# Antibody Fv variants against a Flavobacteriaceae roadblock/LC7 protein

The starting design was an antibody Fv set against a helical face of a roadblock/LC7 domain-containing protein from Flavobacteriaceae. All structures and binding effects here were computed, not measured. Numbering runs sequentially along each chain, without an antibody numbering scheme.

Target: MHPLLQISMIDLNKLKEETGANIVVIADKDGKIIDSINTEYSKNLALMGQAAFSMCNNLLNDISSSSLDQLIARSADNYFIVNKIKSDNLVLIASDNLSRFGLVLKYMNSINNKY

Starting design: VH: QVQLQQSGAELARPGASVKLSCKASGYGSIYTFMNWVKQRTGQGLEWIGEIHLLLGKIYYNEKFKGKATLTADKSSSTAYMQLSSLTSEDSAVYFCTRPDLNFKKGPSGFAYWGQGTLVTVSA VL: QAVVTQESALTTSPGETVTLTCRSSTGAITTSNSANWVQEKPDHLFTGLIGGTSNRSPGVPARFSGSLIGDKAALTITGAQTEDEAIYFCALWYNNLYVFGGGTKLTVL

Co-folded model of the target and the binder:
């Protein structure tokens, strides 16, 4: 097994299993899907998630000269998380399981260290 | 309730253009893609493309690039498709269709359909 | 360009279980192809049945189920009813392109 291939490729089934998310998506910096499990929702999450990420990144840059690494949006019933990884690709999840939010966040943060 | 209301039938000459509309009900309708599908008489379905009503992102079936132009008006929740340089091959019923976005029940890409718009191209 | 193939016609009887299939020219269908099933009844009455391979659309009766069987996508109607007589289309997703099959005419006698 080539270690670099494992580092450069995210296993979507493992991501879904570890997070318990309803939707998992890898997208490019423009919101185009690279890989996903639930394609109908994944298109919309990828496009709208990237647009939101970009706007928040621009605001953060204007305020503090920092780049955005992670966007989290949470309601009473649901949340989504958008992570920017080292390749400038986005890892996006959406979930209705709020009881695991803290553990999922730790897992999503660990993804940026590996990819 | 999601409803998709399409514009009325079009009769056009070869070489002309027509612009079809699809109005979606409710606020949630602009937060997703609207798809367009062609059905020639006695034939199957062809996917033309899709447009995100809020963000305006468009994906075309390559076969329809140059033939179909998708636009949207988010303030009225209306998607448009213009068909240009019409030929008899463009005579068909055209449908708009959109997904259901309910995370708990799972995705459905073509859950809701408009009633169709008949386009007839004749000399 | 991918070609999506379906049976041209199938016949069943009320109460029977019938399975419609959908095949891709590119190889085995997976969940990444996000198979969709759409029903057309007379006068262009289209209803989305299944998306994401197996997820029923709102209001769709439980007798309709979607799955992968071998290399194909499948729509199974468990306990077919006379009102299920219709044309059924599958659609497969190929990285931002949907391709519809030719449709299966289901007759319920």
């Amino acid at each position: 097994m080539h270690p670099l291939l494992q580092i450069s490729m995210i296993d979507l089934n493992k991501l879904k299993e570890e997070t318990g998310a309803n939707i998992v998506v890898i997208a490019d910096k423009d919101g185009k899907i690279i890989d996903s499990i639930n394609t109908e929702y994944s298109k919309n999450l990828a496009l709208m998630g990237q647009a939101a990420f970009s706007m928040c990144n621009n605001l953060l840059n204007d305020i503090s000269s920092s780049s955005l690494d992670q966007l989290i949006a949470r309601s009473a019933d649901n949340y989504f998380i958008v992570n920017k990884i080292k390749s400038d690709n986005l890892v996006l999840i959406a979930s209705d399981n709020l009881s695991r939010f803290g553990l999922v966040l730790k897992y999503m943060n660990s993804i940026n260290n590996k990819y | 309730q999601v409803q998709l209301q399409q514009s009325g039938a079009e009769l056009a000459r070869p070489g002309a253009s027509v612009k079809l509309s699809c109005k979606a009900s409710g606020y949630g309708s602009i937060y997703t893609f609207m798809n367009w599908v062609k059905q020639r008489t006695g034939q199957g379905l062809e996917w033309i493309g899709e447009i995100h009503l809020l963000l305006g992102k468009i994906y075309y079936n390559e076969k329809f690039k140059g033939k179909a132009t998708l636009t949207a008006d988010k303030s009225s929740s209306t998607a448009y498709m213009q068909l240009s340089s019409l030929t008899s091959e463009d005579s068909a019923v055209y449908f708009c269709t959109r997904p259901d976005l309910n995370f708990k029940k799972g995705p459905s890409g073509f859950a809701y359909w408009g009633q169709g718009t008949l386009v007839t191209v004749s000399a | 360009q991918a070609v999506v193939t379906q049976e041209s016609a199938l016949t069943t009887s009320p109460g029977e279980t019938v399975t419609l299939t959908c095949r891709s020219s590119t190889g085995a269908i997976t969940t990444s192809n996000s198979a969709n099933w759409v029903q057309e009844k007379p006068d262009h009455l289209f209803t989305g049945l299944i998306g994401g391979t197996s997820n029923r659309s709102p209001g769709v009766p439980a007798r309709f189920s979607g799955s992968l069987i071998g290399d194909k996508a499948a729509l199974t109607i468990t306990g077919a009813q006379t009102e299920d007589e219709a044309i059924y289309f599958c659609a497969l997703w190929y990285n931002n392109l949907y391709v519809f099959g030719g449709g299966t005419k289901l007759t319920v006698l």

Heavy-chain Tyr31, Phe33, His52 and Leu55 covered the target's helical stretch from Lys43 to Ala51, and heavy-chain Glu50 formed a salt bridge with target Lys43. CDR-H3 lay against target Ile23, Glu40 and Tyr41, while the light chain met target Ile33, Thr39, Glu40 and Lys43. Each variant was built on the incumbent, the best design so far, and compared with it.

## Heavy-chain proline 107 to alanine; light-chain serine 34 to glycine

These changes appeared to leave predicted affinity higher, and the variant became the incumbent. In CDR-H3, Ala107 kept proline's packing on target Glu40 and Tyr41 but not Asn38. In CDR-L1, Gly34 gave up a hydrogen bond to target Glu40. Heavy-chain Phe103 reached target Asp96, but the contacts did not clearly explain the gain.

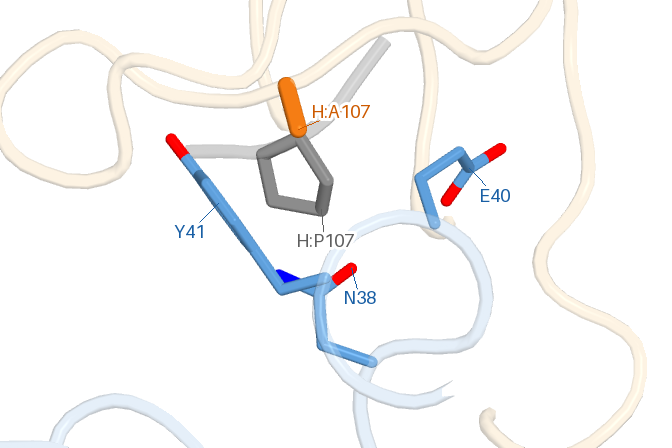
Heavy-chain proline 107 to alanine near target Asn38, Glu40 and Tyr41, with the old side chain gray, the new orange and target residues blue. Dashes in these pictures mark polar contacts in a single prediction; some don't hold up in repeat predictions, and the text doesn't count them.

## Heavy-chain threonine 32 to glycine; light-chain tryptophan 93 to phenylalanine

With this pair, predicted binding improved, and both changes were kept. Position 32 in CDR-H1 only grazed target Asn44 either way. In CDR-L3, Phe93 retained packing on target Ile33 and Thr39 and added Lys43. Light-chain Asn96 gained a hydrogen bond to target Ile33's backbone, so the smaller ring may have let the loop settle closer.

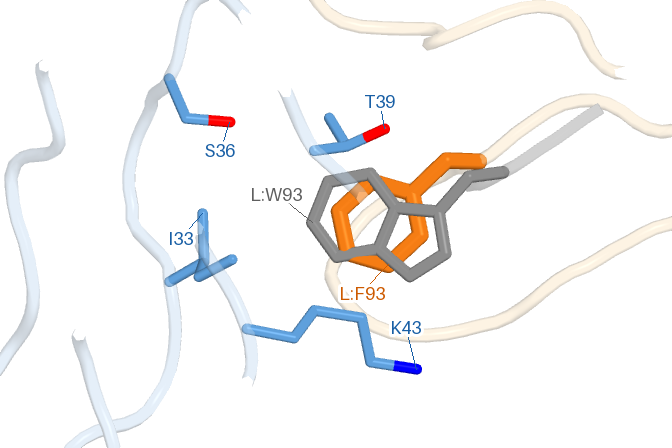
Light-chain tryptophan 93 to phenylalanine near target Ile33, Thr39 and Lys43.

## Heavy-chain aspartate 100 to tyrosine and phenylalanine 103 to valine; light-chain glycine 52 to serine

The modelled effect of these changes was to weaken binding. In CDR-H3, Tyr100 found no lasting contact, and Val103 kept target Asn22 but lost Ile23, Tyr41 and Ser95. That lost coverage may have outweighed a new hydrogen bond from Ser52, in CDR-L2, to target Glu40.

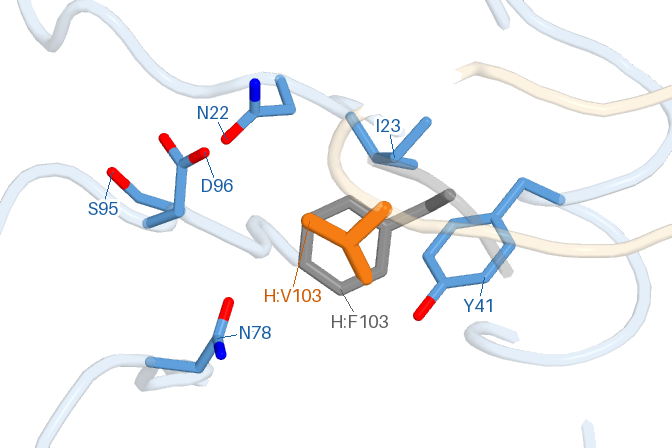
Heavy-chain phenylalanine 103 to valine near target Asn22, Ile23, Tyr41 and Ser95.

## Heavy-chain glutamate 50 to glutamine and tyrosine 59 to glutamate

These CDR-H2 changes made the Fv a poorer predicted binder. Neutral Gln50 reduced the salt bridge with target Lys43 to a hydrogen bond, and Glu59 lost tyrosine's packing on target Lys32. Either loss could have been responsible.

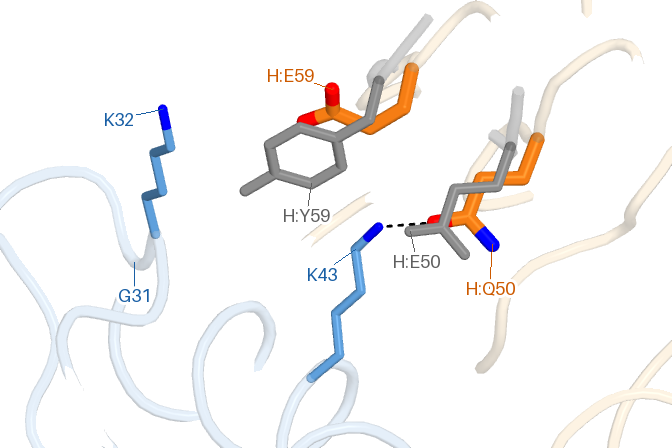
Heavy-chain tyrosine 59 to glutamate and glutamate 50 to glutamine near target Lys32 and Lys43.

## Heavy-chain glycine 106 to valine; light-chain phenylalanine 93 to glutamine

Both changes were made, and the computed outcome was a decline in binding. In CDR-H3, Val106 packed on target Glu40 and Tyr41 but lost glycine's backbone hydrogen bond to Tyr41. Polar Gln93 gave up the ring's packing on target Ile33, Thr39 and Lys43, which new hydrogen bonds nearby apparently did not offset.

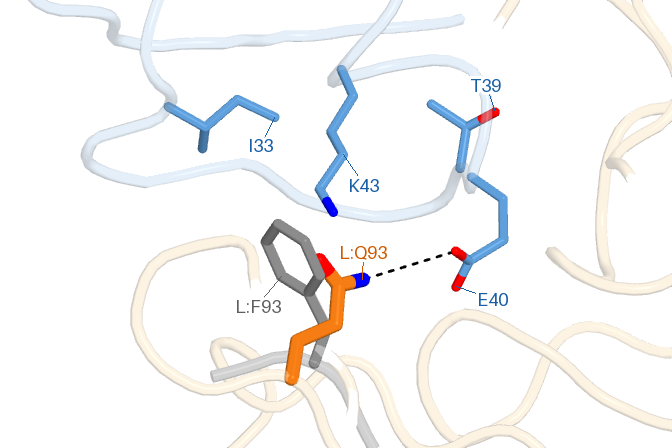
Light-chain phenylalanine 93 to glutamine near target Ile33, Thr39 and Lys43.

## Heavy-chain glycine 106 to arginine; light-chain phenylalanine 93 to tryptophan and tyrosine 98 to asparagine

This combination seemed to leave modelled affinity lower. Arg106 lost the backbone bond to target Tyr41 and brought positive charge near target Lys16, a plausible source of repulsion. In CDR-L3, Trp93 covered the same residues as phenylalanine, and Asn98 only brushed target Lys43.

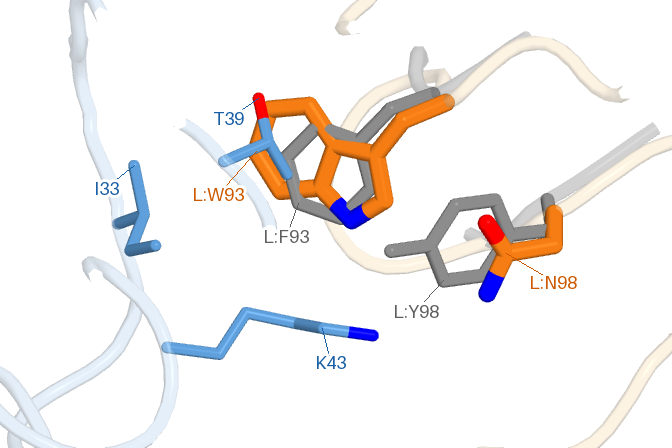
Light-chain phenylalanine 93 to tryptophan and tyrosine 98 to asparagine near target Ile33, Thr39 and Lys43.

## Heavy-chain glycine 109 to proline; light-chain asparagine 95 to phenylalanine

With these changes, predicted binding weakened. Pro109 added packing on target Glu40, while position 95 in CDR-L3 remained peripheral. Heavy-chain Asn102 lost its backbone hydrogen bond to target Tyr41, perhaps because proline constrained CDR-H3.

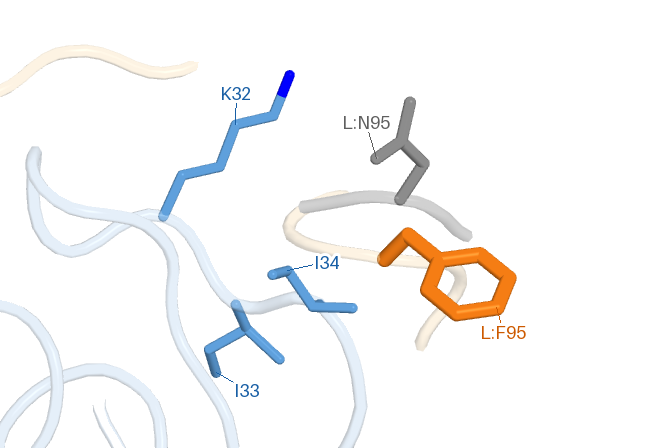
Light-chain asparagine 95 to phenylalanine near target Lys32, Ile33 and Ile34.

## Light-chain threonine 31 to phenylalanine, glycine 52 to arginine and tyrosine 98 to lysine

The computed effect was to weaken binding greatly. Phe31, in CDR-L1, and Lys98 hardly met the target, whereas Arg52 added contacts with target Asn38, Glu40 and Tyr41. Light-chain Phe93 shifted off target Ile33 and Lys43 onto Glu40, suggesting that the new bulk displaced the light chain.

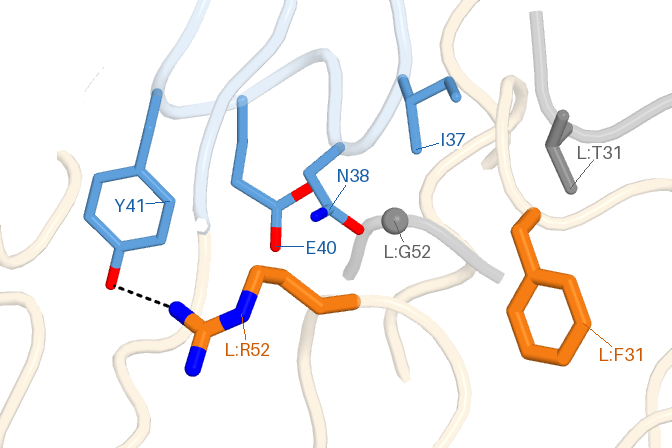
Light-chain glycine 52 to arginine and threonine 31 to phenylalanine near target Asn38, Glu40 and Tyr41.

## Heavy-chain leucine 55 to asparagine; light-chain phenylalanine 93 to leucine and asparagine 95 to proline

These changes made the Fv bind far worse in the prediction. In CDR-H2, polar Asn55 lost leucine's packing on the hydrophobic patch of target Leu47, Met48 and Ala51. Leu93 and Pro95 made no stable contact, and light-chain Asn96 released target Ile33. Both chains thus lost nonpolar contacts, probably compounding the cost.

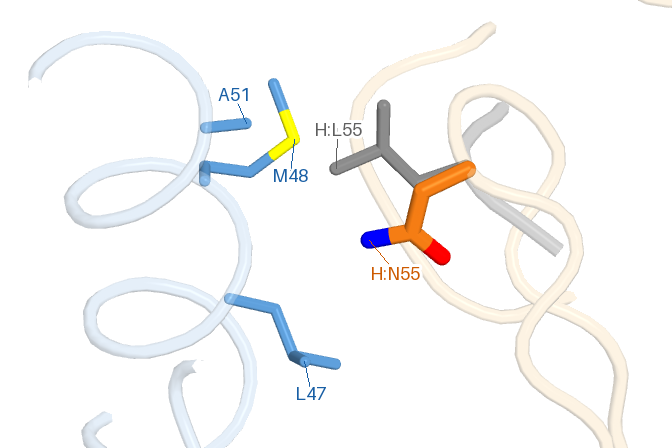
Heavy-chain leucine 55 to asparagine near target Leu47, Met48 and Ala51.

## Heavy-chain phenylalanine 33 to tryptophan; light-chain tyrosine 98 to leucine

For this variant, the predicted outcome was a decline. In CDR-H1, Trp33 kept target Lys43 and Leu47, adding packing on Asn44 and a hydrogen bond to Lys43's backbone. Position 98 remained disengaged. Heavy-chain Tyr31, Asn102 and Lys104 lost contacts, so the larger ring may have crowded the interface.

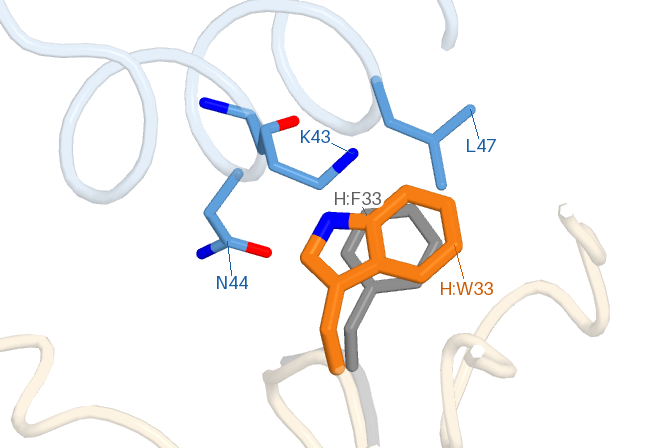
Heavy-chain phenylalanine 33 to tryptophan near target Lys43, Asn44 and Leu47.

## Heavy-chain glycine 106 to tyrosine; light-chain glycine 34 to serine and asparagine 96 to tyrosine

These changes appeared to raise predicted affinity, and the variant became the incumbent. Tyr106 preserved the backbone bond to target Tyr41, packed on Ile23 and Tyr41, and hydrogen-bonded to Asn22's backbone. The restored Ser34 bonded to target Asn38 and Glu40. In CDR-L3, Tyr96 kept asparagine's contacts and added target Thr39 and Lys43. Adding surface while preserving backbone bonds probably helped, though no change was tested alone.

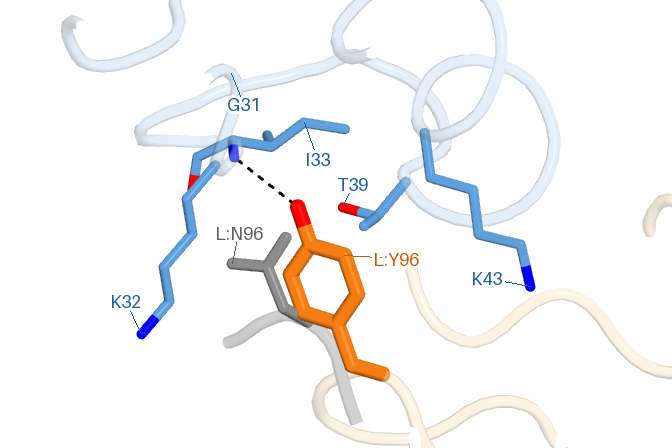
Light-chain asparagine 96 to tyrosine near target Lys32, Ile33, Thr39 and Lys43.

## Heavy-chain tyrosine 106 to glutamate; light-chain phenylalanine 93 to leucine

With this pair, modelled binding weakened sharply. Glu106 held target Tyr41 but lost Asn22 and Ile23, while Leu93 held target Thr39 but lost Glu40 and Lys43. Neither seemed able to replace an aromatic ring's broad face.

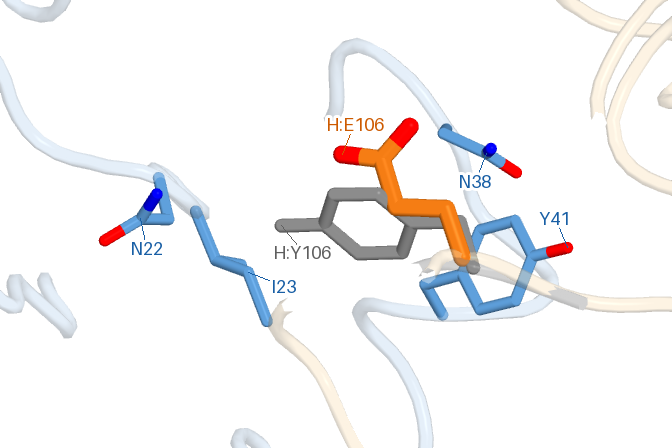
Heavy-chain tyrosine 106 to glutamate near target Asn22, Ile23 and Tyr41.

## Heavy-chain leucine 101 to tyrosine and glycine 109 to histidine

The predicted effect of these CDR-H3 changes was to strengthen binding, and both were carried forward. Tyr101 packed on target Asn44, which leucine had only skimmed, while His109 stayed marginal near target Glu40 and Lys43. The added packing was a possible explanation, although some light-chain contacts were lost.

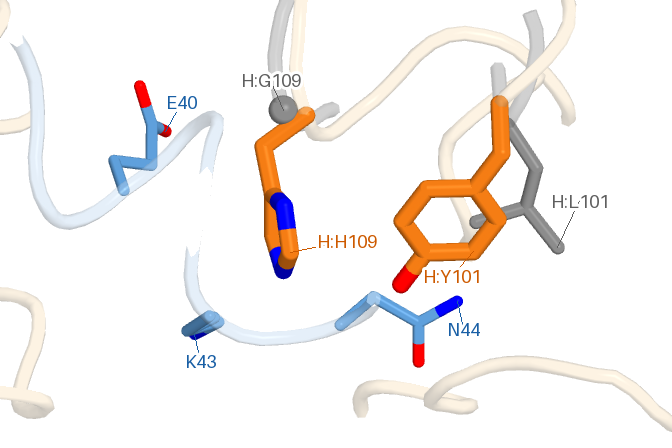
Heavy-chain glycine 109 to histidine and leucine 101 to tyrosine near target Glu40, Lys43 and Asn44.

## Heavy-chain phenylalanine 103 to leucine; light-chain glycine 51 to phenylalanine and phenylalanine 93 to proline

These changes made the Fv a much weaker predicted binder. Leu103 kept phenylalanine's contacts except target Asp96. In the framework, Phe51 traded a backbone hydrogen bond to target Tyr41 for packing. Pro93 lost target Thr39 and Glu40, and light-chain Tyr96 and Tyr98 also lost packing, suggesting a disturbed CDR-L3.

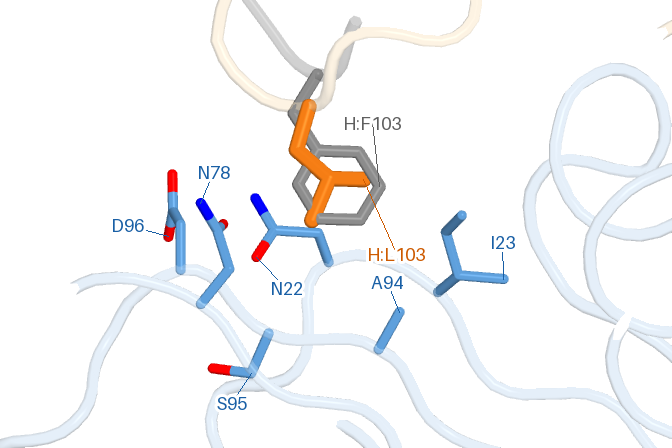
Heavy-chain phenylalanine 103 to leucine near target Asn22, Ile23, Ala94, Ser95 and Asp96.

## Heavy-chain leucine 55 to arginine and phenylalanine 103 to glutamate

The computed outcome of this pair was a steep decline. Arg55 hydrogen-bonded to target Gln50 and Leu47's backbone but lost Met48. Glu103 left the site formed by target Asn22, Ile23, Ala94, Ser95 and Asp96. Charge probably suited neither position, and target Asp96 may have repelled the glutamate.

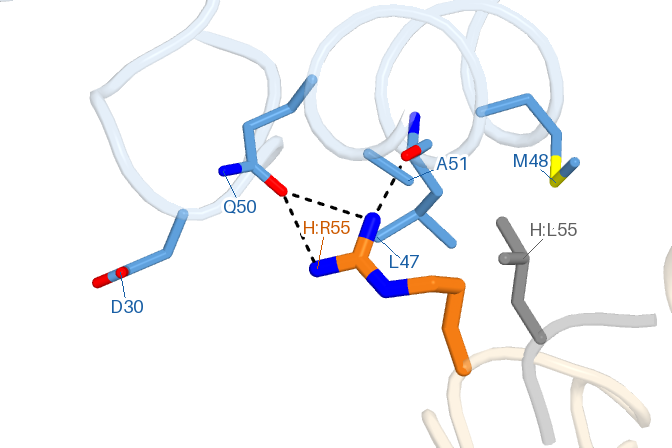
Heavy-chain leucine 55 to arginine near target Leu47, Met48, Gln50 and Ala51.

## What the predictions favor

The best design was the variant that introduced heavy-chain Tyr101 and His109. It also carried heavy-chain Gly32, Tyr106 and Ala107 and light-chain Phe93 and Tyr96. It was predicted to bind far better than the start, with a confidently modelled interface.

Best design: VH: QVQLQQSGAELARPGASVKLSCKASGYGSIYGFMNWVKQRTGQGLEWIGEIHLLLGKIYYNEKFKGKATLTADKSSSTAYMQLSSLTSEDSAVYFCTRPDYNFKKYASHFAYWGQGTLVTVSA VL: QAVVTQESALTTSPGETVTLTCRSSTGAITTSNSANWVQEKPDHLFTGLIGGTSNRSPGVPARFSGSLIGDKAALTITGAQTEDEAIYFCALFYNYLYVFGGGTKLTVL

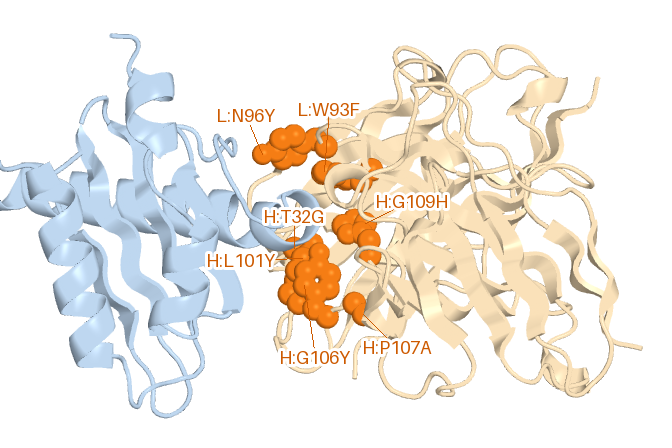
The final complex, with the target pale blue, the binder pale orange and side chains differing from the start as orange spheres.

Because changes came in groups, individual preferences remained inferences. The predictions favored hydrophobic heavy-chain Leu55 on target Leu47, Met48 and Ala51, and acidic heavy-chain Glu50 opposite target Lys43, with Phe33 and His52 alongside. They favored aromatic rings at heavy-chain 101 against target Asn44, 103 against target Ile23 and Ala94, and 106 against target Tyr41, and at light-chain 93 and 96 around target Thr39.

Target Glu40 was served by hydrogen-bond donors at light-chain 34, 36 and 98, and target Tyr41 by backbone bonds from light-chain Gly51 and Gly52. The predictions argued against replacing those glycines, removing the ring at light-chain 93, enlarging heavy-chain Phe33, placing charge at heavy-chain 55, 103 or 106, and introducing proline into the CDR3 loops.